Target, a MarR family DNA-binding transcriptional regulator from Bacillota: MTLHYQLMRTHTALGRRIFARAQKELGLSSGQPKVLDALLENEGSDQKTLAKLCEIEQATLGNIIMRMEENGLVERRQKAGNRRSFYVYLTEHGKTVAEQMKVIFDEEDTNALQLLSKDEQQLAEELLDKIWQGINNISGGDKA

Starting antibody Fv (heavy chain H: and light chain L:, each numbered sequentially; target residues take no prefix): VH: EVTLKESGPALVKPTQTLTLTCTFSGFSLSKYGEAVGWIRQPPGKALEWLANIFSRDTKEYNPSLKNRLTISKDTSKNQVVLTMTNMDPVDTATYYCARVRLFYFDVWGQGTMVTVSS VL: DIQMTQSPSSLSASVGDRVTITCLASEDIGEPLAWYQQKPGKAPKLLIYAADDLESGVPSRFSGSGSGTDYTLTISSLQPEDFATYYCQQHLYLPLTFGGGTKVEIK

Backbone model:
Amino acid sequence: MTLHYQLMRTHTALGRRIFARAQKELGLSSGQPKVLDALLENEGSDQKTLAKLCEIEQATLGNIIMRMEENGLVERRQKAGNRRSFYVYLTEHGKTVAEQMKVIFDEEDTNALQLLSKDEQQLAEELLDKIWQGINNISGGDKA
Amino acid sequence: EVTLKESGPALVKPTQTLTLTCTFSGFSLSKYGEAVGWIRQPPGKALEWLANIFSRDTKEYNPSLKNRLTISKDTSKNQVVLTMTNMDPVDTATYYCARVRLFYFDVWGQGTMVTVSS
Amino acid sequence: DIQMTQSPSSLSASVGDRVTITCLASEDIGEPLAWYQQKPGKAPKLLIYAADDLESGVPSRFSGSGSGTDYTLTISSLQPEDFATYYCQQHLYLPLTFGGGTKVEIK
Repeated sequence: MTLHYQLMRTHTALGRRIFARAQKELGLSSGQPKVLDALLENEGSDQKTLAKLCEIEQATLGNIIMRMEENGLVERRQKAGNRRSFYVYLTEHGKTVAEQMKVIFDEEDTNALQLLSKDEQQLAEELLDKIWQGINNISGGDKA
Repeated sequence: EVTLKESGPALVKPTQTLTLTCTFSGFSLSKYGEAVGWIRQPPGKALEWLANIFSRDTKEYNPSLKNRLTISKDTSKNQVVLTMTNMDPVDTATYYCARVRLFYFDVWGQGTMVTVSS
Repeated sequence: DIQMTQSPSSLSASVGDRVTITCLASEDIGEPLAWYQQKPGKAPKLLIYAADDLESGVPSRFSGSGSGTDYTLTISSLQPEDFATYYCQQHLYLPLTFGGGTKVEIK
């Protein structure tokens, strides 16, 4: 099988397992796990910046943030005198949910790697990083 | 094997502060995602959640008791401490600590009975 | 706060019976719902989390179902050691809240 097929089916299989657990165990909806993960390191980002970090369209991110705010996971703040920009913060509960979501990520990663030796796991990470760099190293990804 | 054990006074007078210690083994609060919580049960009554503390020192309190509760940890000793101020006879209960996973409690201590009376 | 209402508050059953316990949430909580067993003088024991995921080491005669607001714990064939009080707990919203309990007694 070709590279694009192997990457697609591997990503799809892992993503389905992670998302099913996130929804079932933490009650999270589509996109929320990514947003929580990004906010753990980037609290106080505006929505434009956060959309870039998550690789999600701004309008889609806005809807996700609204639902997360309704569910007590995040809060939006304005700076004085700036009514057009909202900065997104985790609530105290949002931080604990983000921590638990990271446990799910780690457990599913461990399960996915269970057939690999430690050396093979390290090599796989290196090879995937090289492939990613190859896709992006000449701005070839920008040609569309 | 994961175990937890509660320790503290069996008898507390009204208005006093209760301090309970949870000592656990088989897991560490240095590991990301680990957490310990406290739950109480008055005699013959339902369970009531009190507080959680997470490995990154994030804390969650039952809002009905927030002004009275403080939770802390000593990761090196595998201990979590709960302090509850201004005790009243209605606070008489068995107090449990438990390991928190995904906001449910998968392993519980045996519990410690705390009676509040003069 | 999410109110968790269990029914019945108690029931009598014989060994071998199929037992069903219901838990009702005051609002939609999806699937984050746990079940605990508690025997007199003992700590609760986790049976089920996320509505239907069986905790490791729990006998397969225990099962959970439900989503949204209505949840069920089922014991397919009651054993002598299953006479206990059962509690549900929602694990989606703070404060974490428990049901009032269902006591399963020998008939």

Every structure and binding outcome here is a computational estimate, and none has been measured.

## Mutant 1: H:F103L, L:E31R, L:H91D

In the starting design, our first template, H:F103 nestles among target L26, H93, T96, V97 and Q100, L:E31 lies against K24, and L:H91 grazes E25. What happens with H:F103L, L:E31R and L:H91D together?

Prediction: The calculation strongly disfavors this mutant, so the template stays. No reliable bound model emerges. A lost aromatic ring or like charges near K24 and E25 could be responsible, but the edits cannot be separated.

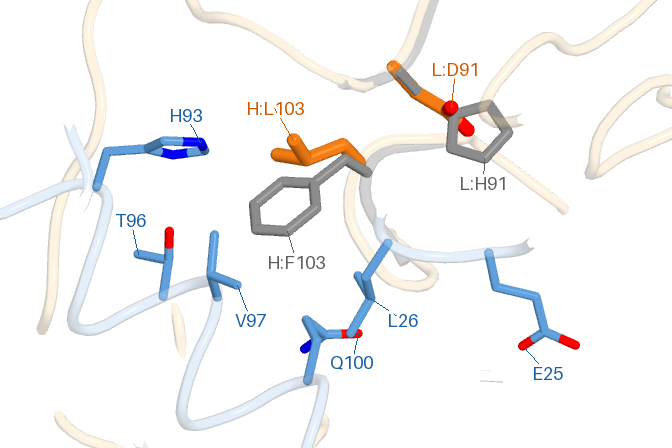
H:F103L and L:H91D overlaid on the template's pose near E25, L26 and Q100, with old side chains gray, new ones orange and target residues blue. These views use one predicted model apiece and draw its polar contacts as dashes; the description keeps to bonds found in a majority of the models.

## Mutant 2: H:S55H

H:S55 only brushes target E99. Does the larger side chain of H:S55H make a difference?

Prediction: Binding is expected to stay about the same, and the edit is not kept. Histidine also just brushes E99, while H:Y32 trades its E99 contact for D106.

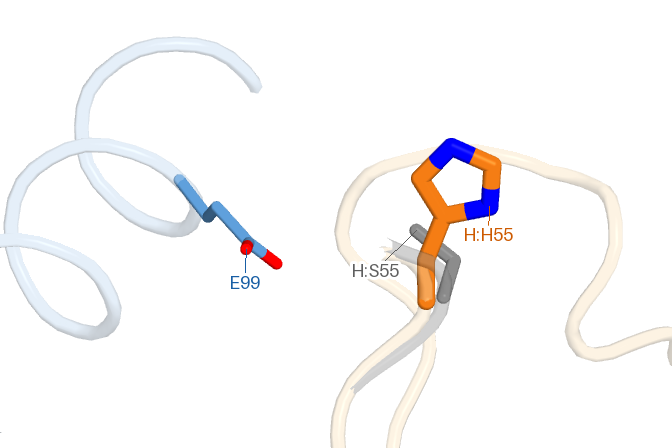
H:S55H beside target E99.

## Mutant 3: L:L92R

L:L92 rests against G27, in a target loop. How does L:L92R fare there?

Prediction: It is predicted to improve binding and joins the template. Arginine keeps the contact and hydrogen-bonds to the G27 backbone, while L:A50 gains a backbone hydrogen bond with K24. Glycine leaves its backbone accessible, which probably suits a long, flexible donor.

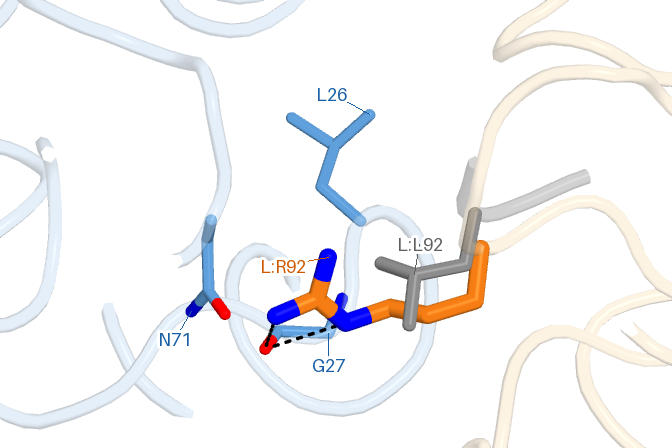
L:L92R with target L26, G27 and N71.

## Mutant 4: H:G33M, H:S55H, L:H91R

The H:G33 backbone hydrogen-bonds to target Q100, while H:S55 and L:H91 skim E99 and E25, respectively. What follows from H:G33M, H:S55H and L:H91R?

Prediction: The trio is expected to hurt badly and is dropped. The complex cannot be modelled confidently. Since H:S55H alone is neutral, crowding from the other edits is a plausible cause.

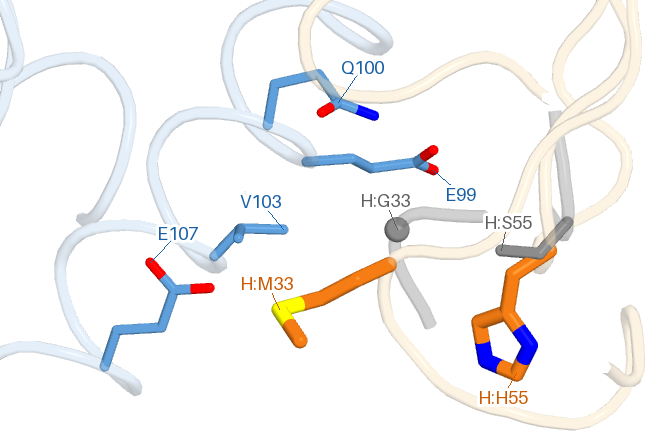
H:G33M and H:S55H near target E99, Q100 and V103.

## Mutant 5: L:A50V

L:A50 sits against target K24 and E25, with its backbone bonded to K24. What do the two extra carbons of L:A50V do?

Prediction: They are predicted to diminish binding, so alanine stays. Valine touches both residues, but the hydrogen bond disappears and L:P32 loses K24, E25 and L26. The branched side chain may push this helix away.

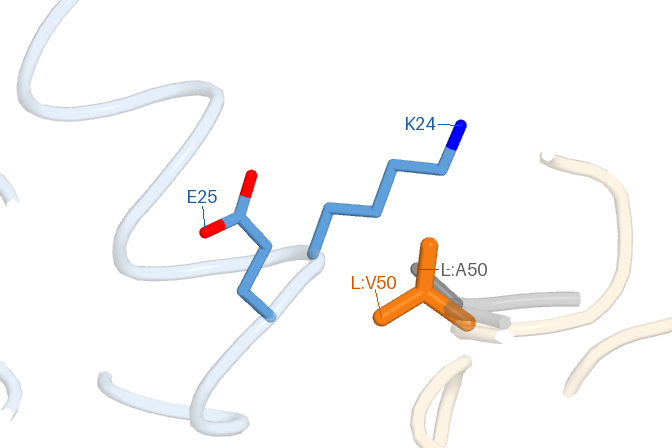
L:A50V against target K24 and E25.

## Mutant 6: H:R56P, H:R101M, L:L94F

H:R56 leans on target E99, H:R101 scarcely reaches Q100, and L:L94 meets H93. Where do H:R56P, H:R101M and L:L94F lead?

Prediction: Together they are predicted to impair binding severely, and none is retained. With no dependable structure, the cause is uncertain, though proline could distort CDR-H2.

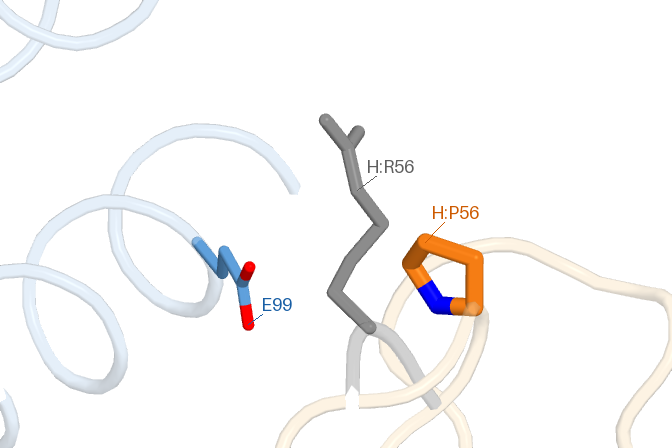
H:R56P next to target E99.

## Mutant 7: H:T58S

H:T58 contacts target K95 and T96. What comes of removing a methyl group through H:T58S?

Prediction: The edit is favored by the calculation and carried forward. Serine only lightly touches E92, K95, T96 and E99, but neighboring H:K59 gains a backbone hydrogen bond to E92. The smaller residue may let the backbone settle against the helix.

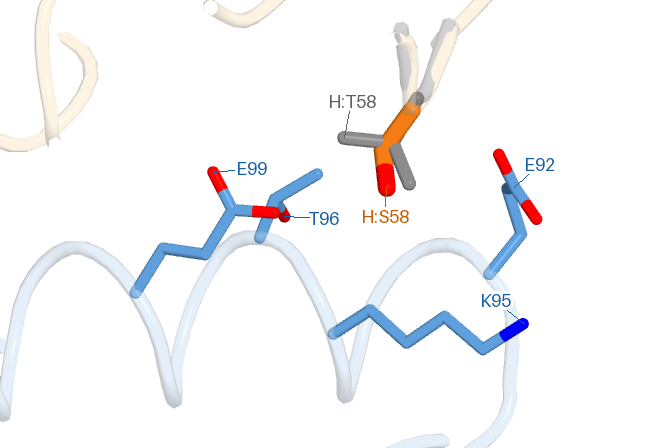
H:T58S among target E92, K95, T96 and E99.

## Mutant 8: H:G33Y

H:G33 engages target Q100 through its backbone alone. What if H:G33Y adds a ring?

Prediction: This is expected to hurt, and glycine remains. The bond survives, tyrosine reaches V103, and H:L102 gains contact with Q100, so the contacts do not explain the result. Glycine's small size or backbone freedom may matter.

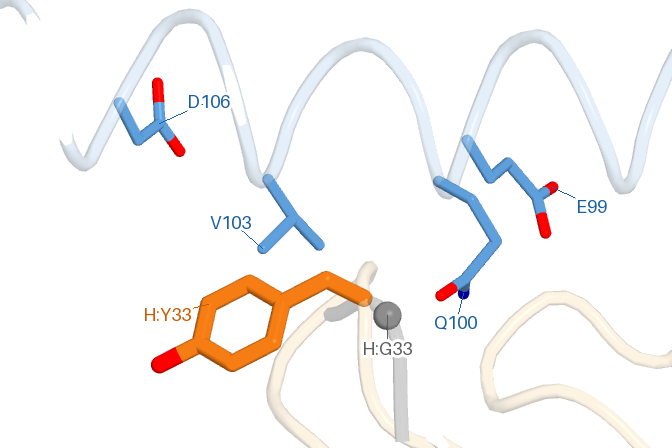
H:G33Y near target Q100, V103 and D106.

## Mutant 9: H:S55Y, H:E60T, L:Y93H

H:E60 hydrogen-bonds to target H93 and T96, while H:S55 and L:Y93 make glancing contact with E99 and N71, respectively. How do H:S55Y, H:E60T and L:Y93H play out?

Prediction: The set is heavily disfavored by the calculation and discarded. No convincing binding mode appears. Threonine may be too short to replace glutamate's bonds, although the other edits could contribute.

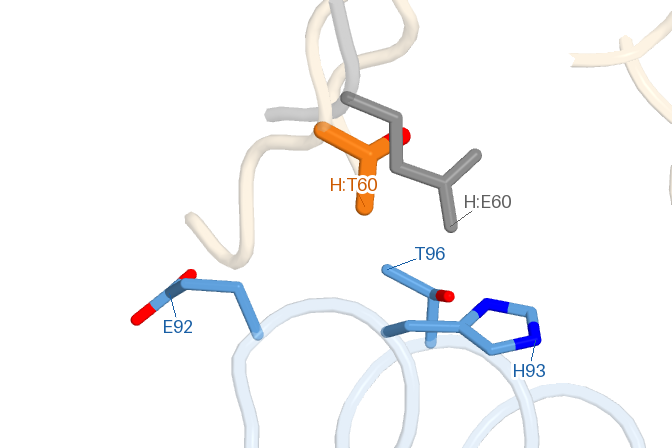
H:E60T facing target E92, H93 and T96.

## Mutant 10: L:R92W

L:R92 lies against target G27 and bonds to its backbone. Tryptophan also carries a donor, so what does L:R92W bring?

Prediction: It is predicted to diminish binding sharply, and arginine stays. This edit alone leaves no trustworthy bound model. Because leucine and arginine both fit, the broad, rigid ring is the likely problem.

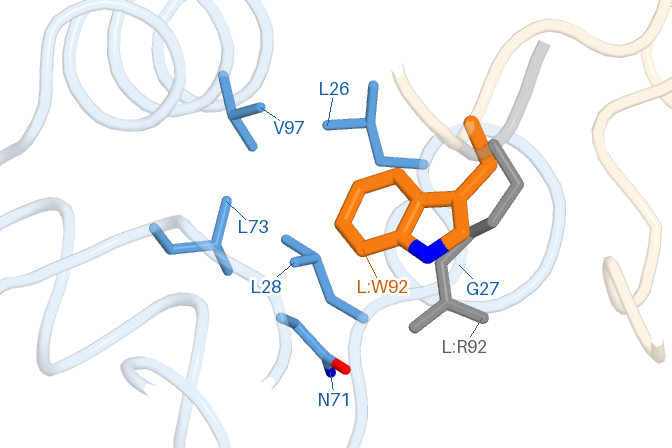
L:R92W near target L26, G27, L28 and N71.

## Mutant 11: H:R101Y, L:E31M, L:L94T

H:R101 hardly meets target Q100, L:E31 adjoins K24, and L:L94 rests on H93. What is the effect of H:R101Y, L:E31M and L:L94T?

Prediction: This mutant is predicted to boost binding and becomes the template. H:Y101 lies against V103 and E107 and hydrogen-bonds to R21 and E107. L:T94 hydrogen-bonds to H93, L:M31 keeps the K24 contact, and H:L102 gains contact with Q100. These gains apparently outweigh losing the H:F103 contact with H93 and the L:A50 bond to K24, though no single edit can take the credit.

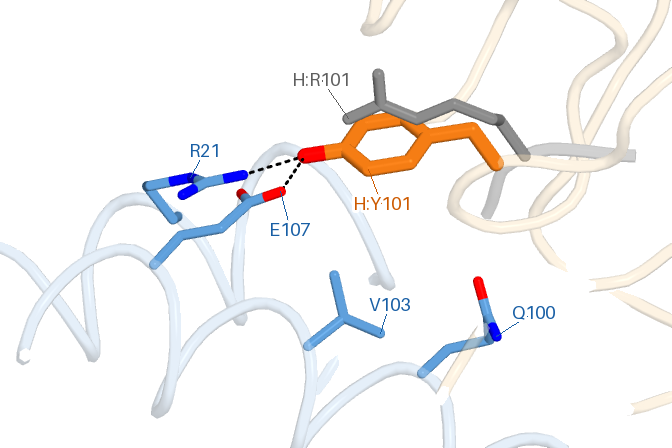
H:R101Y with target R21, Q100, V103 and E107.

## Mutant 12: H:R56K, H:F103E, L:D52L

H:R56 touches target E99, H:F103 sits among L26, T96, V97 and Q100, and L:D52 forms a salt bridge with K24. What about H:R56K, H:F103E and L:D52L?

Prediction: They are expected to hurt greatly, leaving the template unchanged. The antibody cannot be placed reliably. Putting a charge on a largely nonpolar patch and removing a salt bridge are both plausible causes.

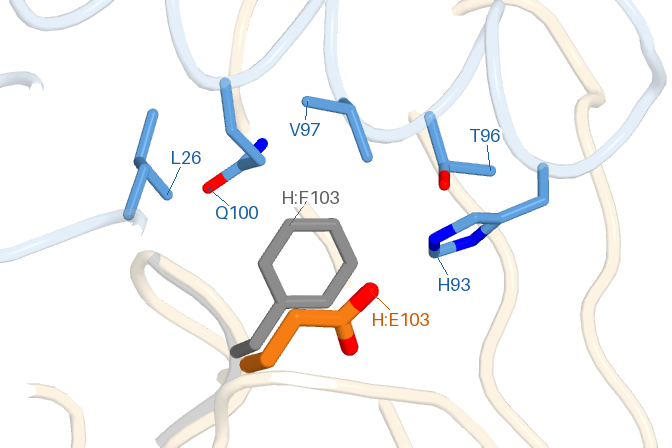
H:F103E overlaid on the template's pose near target L26, T96, V97 and Q100.

## Mutant 13: L:H91Q

L:H91 has only marginal contact with target E25. Does L:H91Q matter?

Prediction: The calculation disfavors it, so histidine is retained. Glutamine grazes E25 too, but H:Y101 loses V103. Histidine may help position CDR-H3, which would also fit the aspartate and arginine mutants.

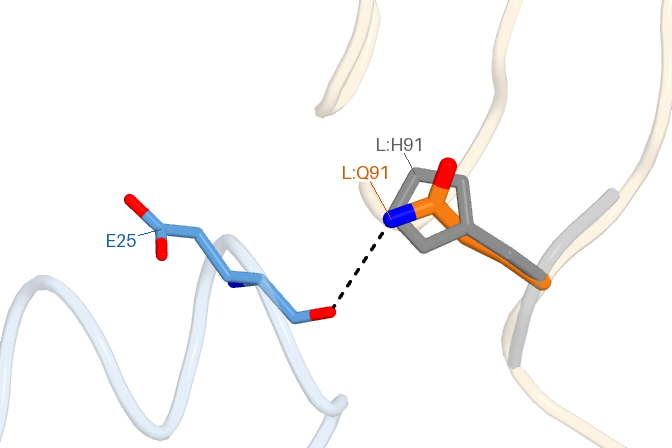
L:H91Q beside target E25.

## Mutant 14: L:P32V

L:P32 spans target K24, E25, L26 and G27. How does the similarly sized side chain of L:P32V compare?

Prediction: Valine is predicted to impair binding and is not adopted. It keeps only E25 and L26, and L:A50 loses E25. Proline's ring probably holds CDR-L1 in a matching shape.

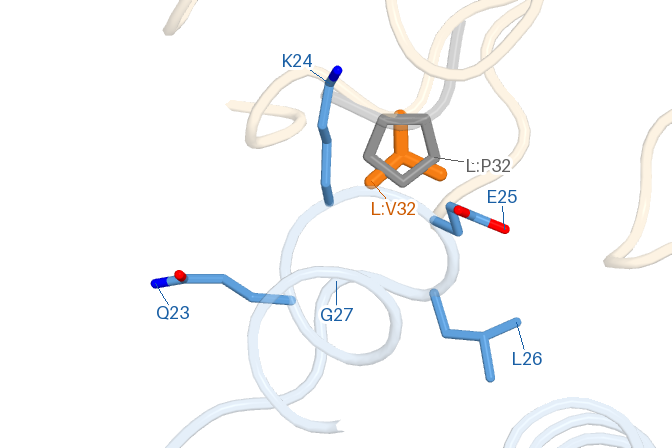
L:P32V along target K24, E25, L26 and G27.

## What the target wants

The best design, strongly favored by the calculation over the start, carries H:T58S, H:R101Y, L:E31M, L:L92R and L:L94T: VH: EVTLKESGPALVKPTQTLTLTCTFSGFSLSKYGEAVGWIRQPPGKALEWLANIFSRDSKEYNPSLKNRLTISKDTSKNQVVLTMTNMDPVDTATYYCARVYLFYFDVWGQGTMVTVSS VL: DIQMTQSPSSLSASVGDRVTITCLASEDIGMPLAWYQQKPGKAPKLLIYAADDLESGVPSRFSGSGSGTDYTLTISSLQPEDFATYYCQQHRYTPLTFGGGTKVEIK

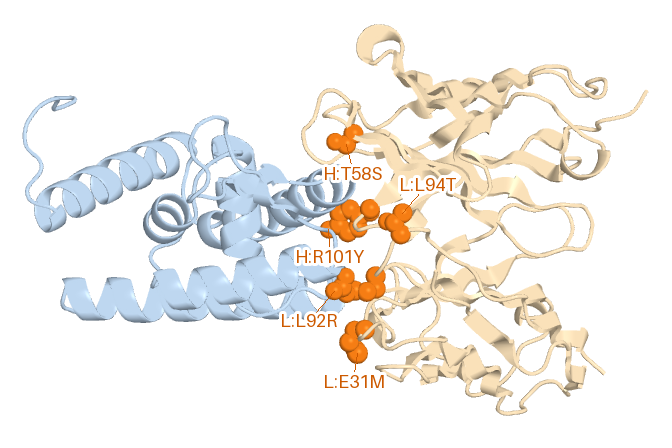
The final complex, with the target pale blue, the binder pale orange and changed side chains as orange spheres.

The modelled interface is only moderately confident. At its center, the predictions favor hydrophobic H:L102 and H:F103 against L26, V97 and I104, aromatic H:F54 against T96 and Q100, and backbone bonds to Q100 from H:G33 and H:L102.

Around that center they favor polar partners: L:R92 for the G27 backbone, H:E60 for H93 and T96, and acidic L:D52 and L:D53 for K24. H:Y101 and L:T94 add hydrogen bonds but are supported only as a set with L:M31.

The predictions also favor keeping H:G33, H:S58 and L:A50 small, and preserving L:P32 and L:H91. They argue against tryptophan in place of L:R92 and, less certainly because those edits come in groups, against replacing H:F103, H:E60 or L:D52.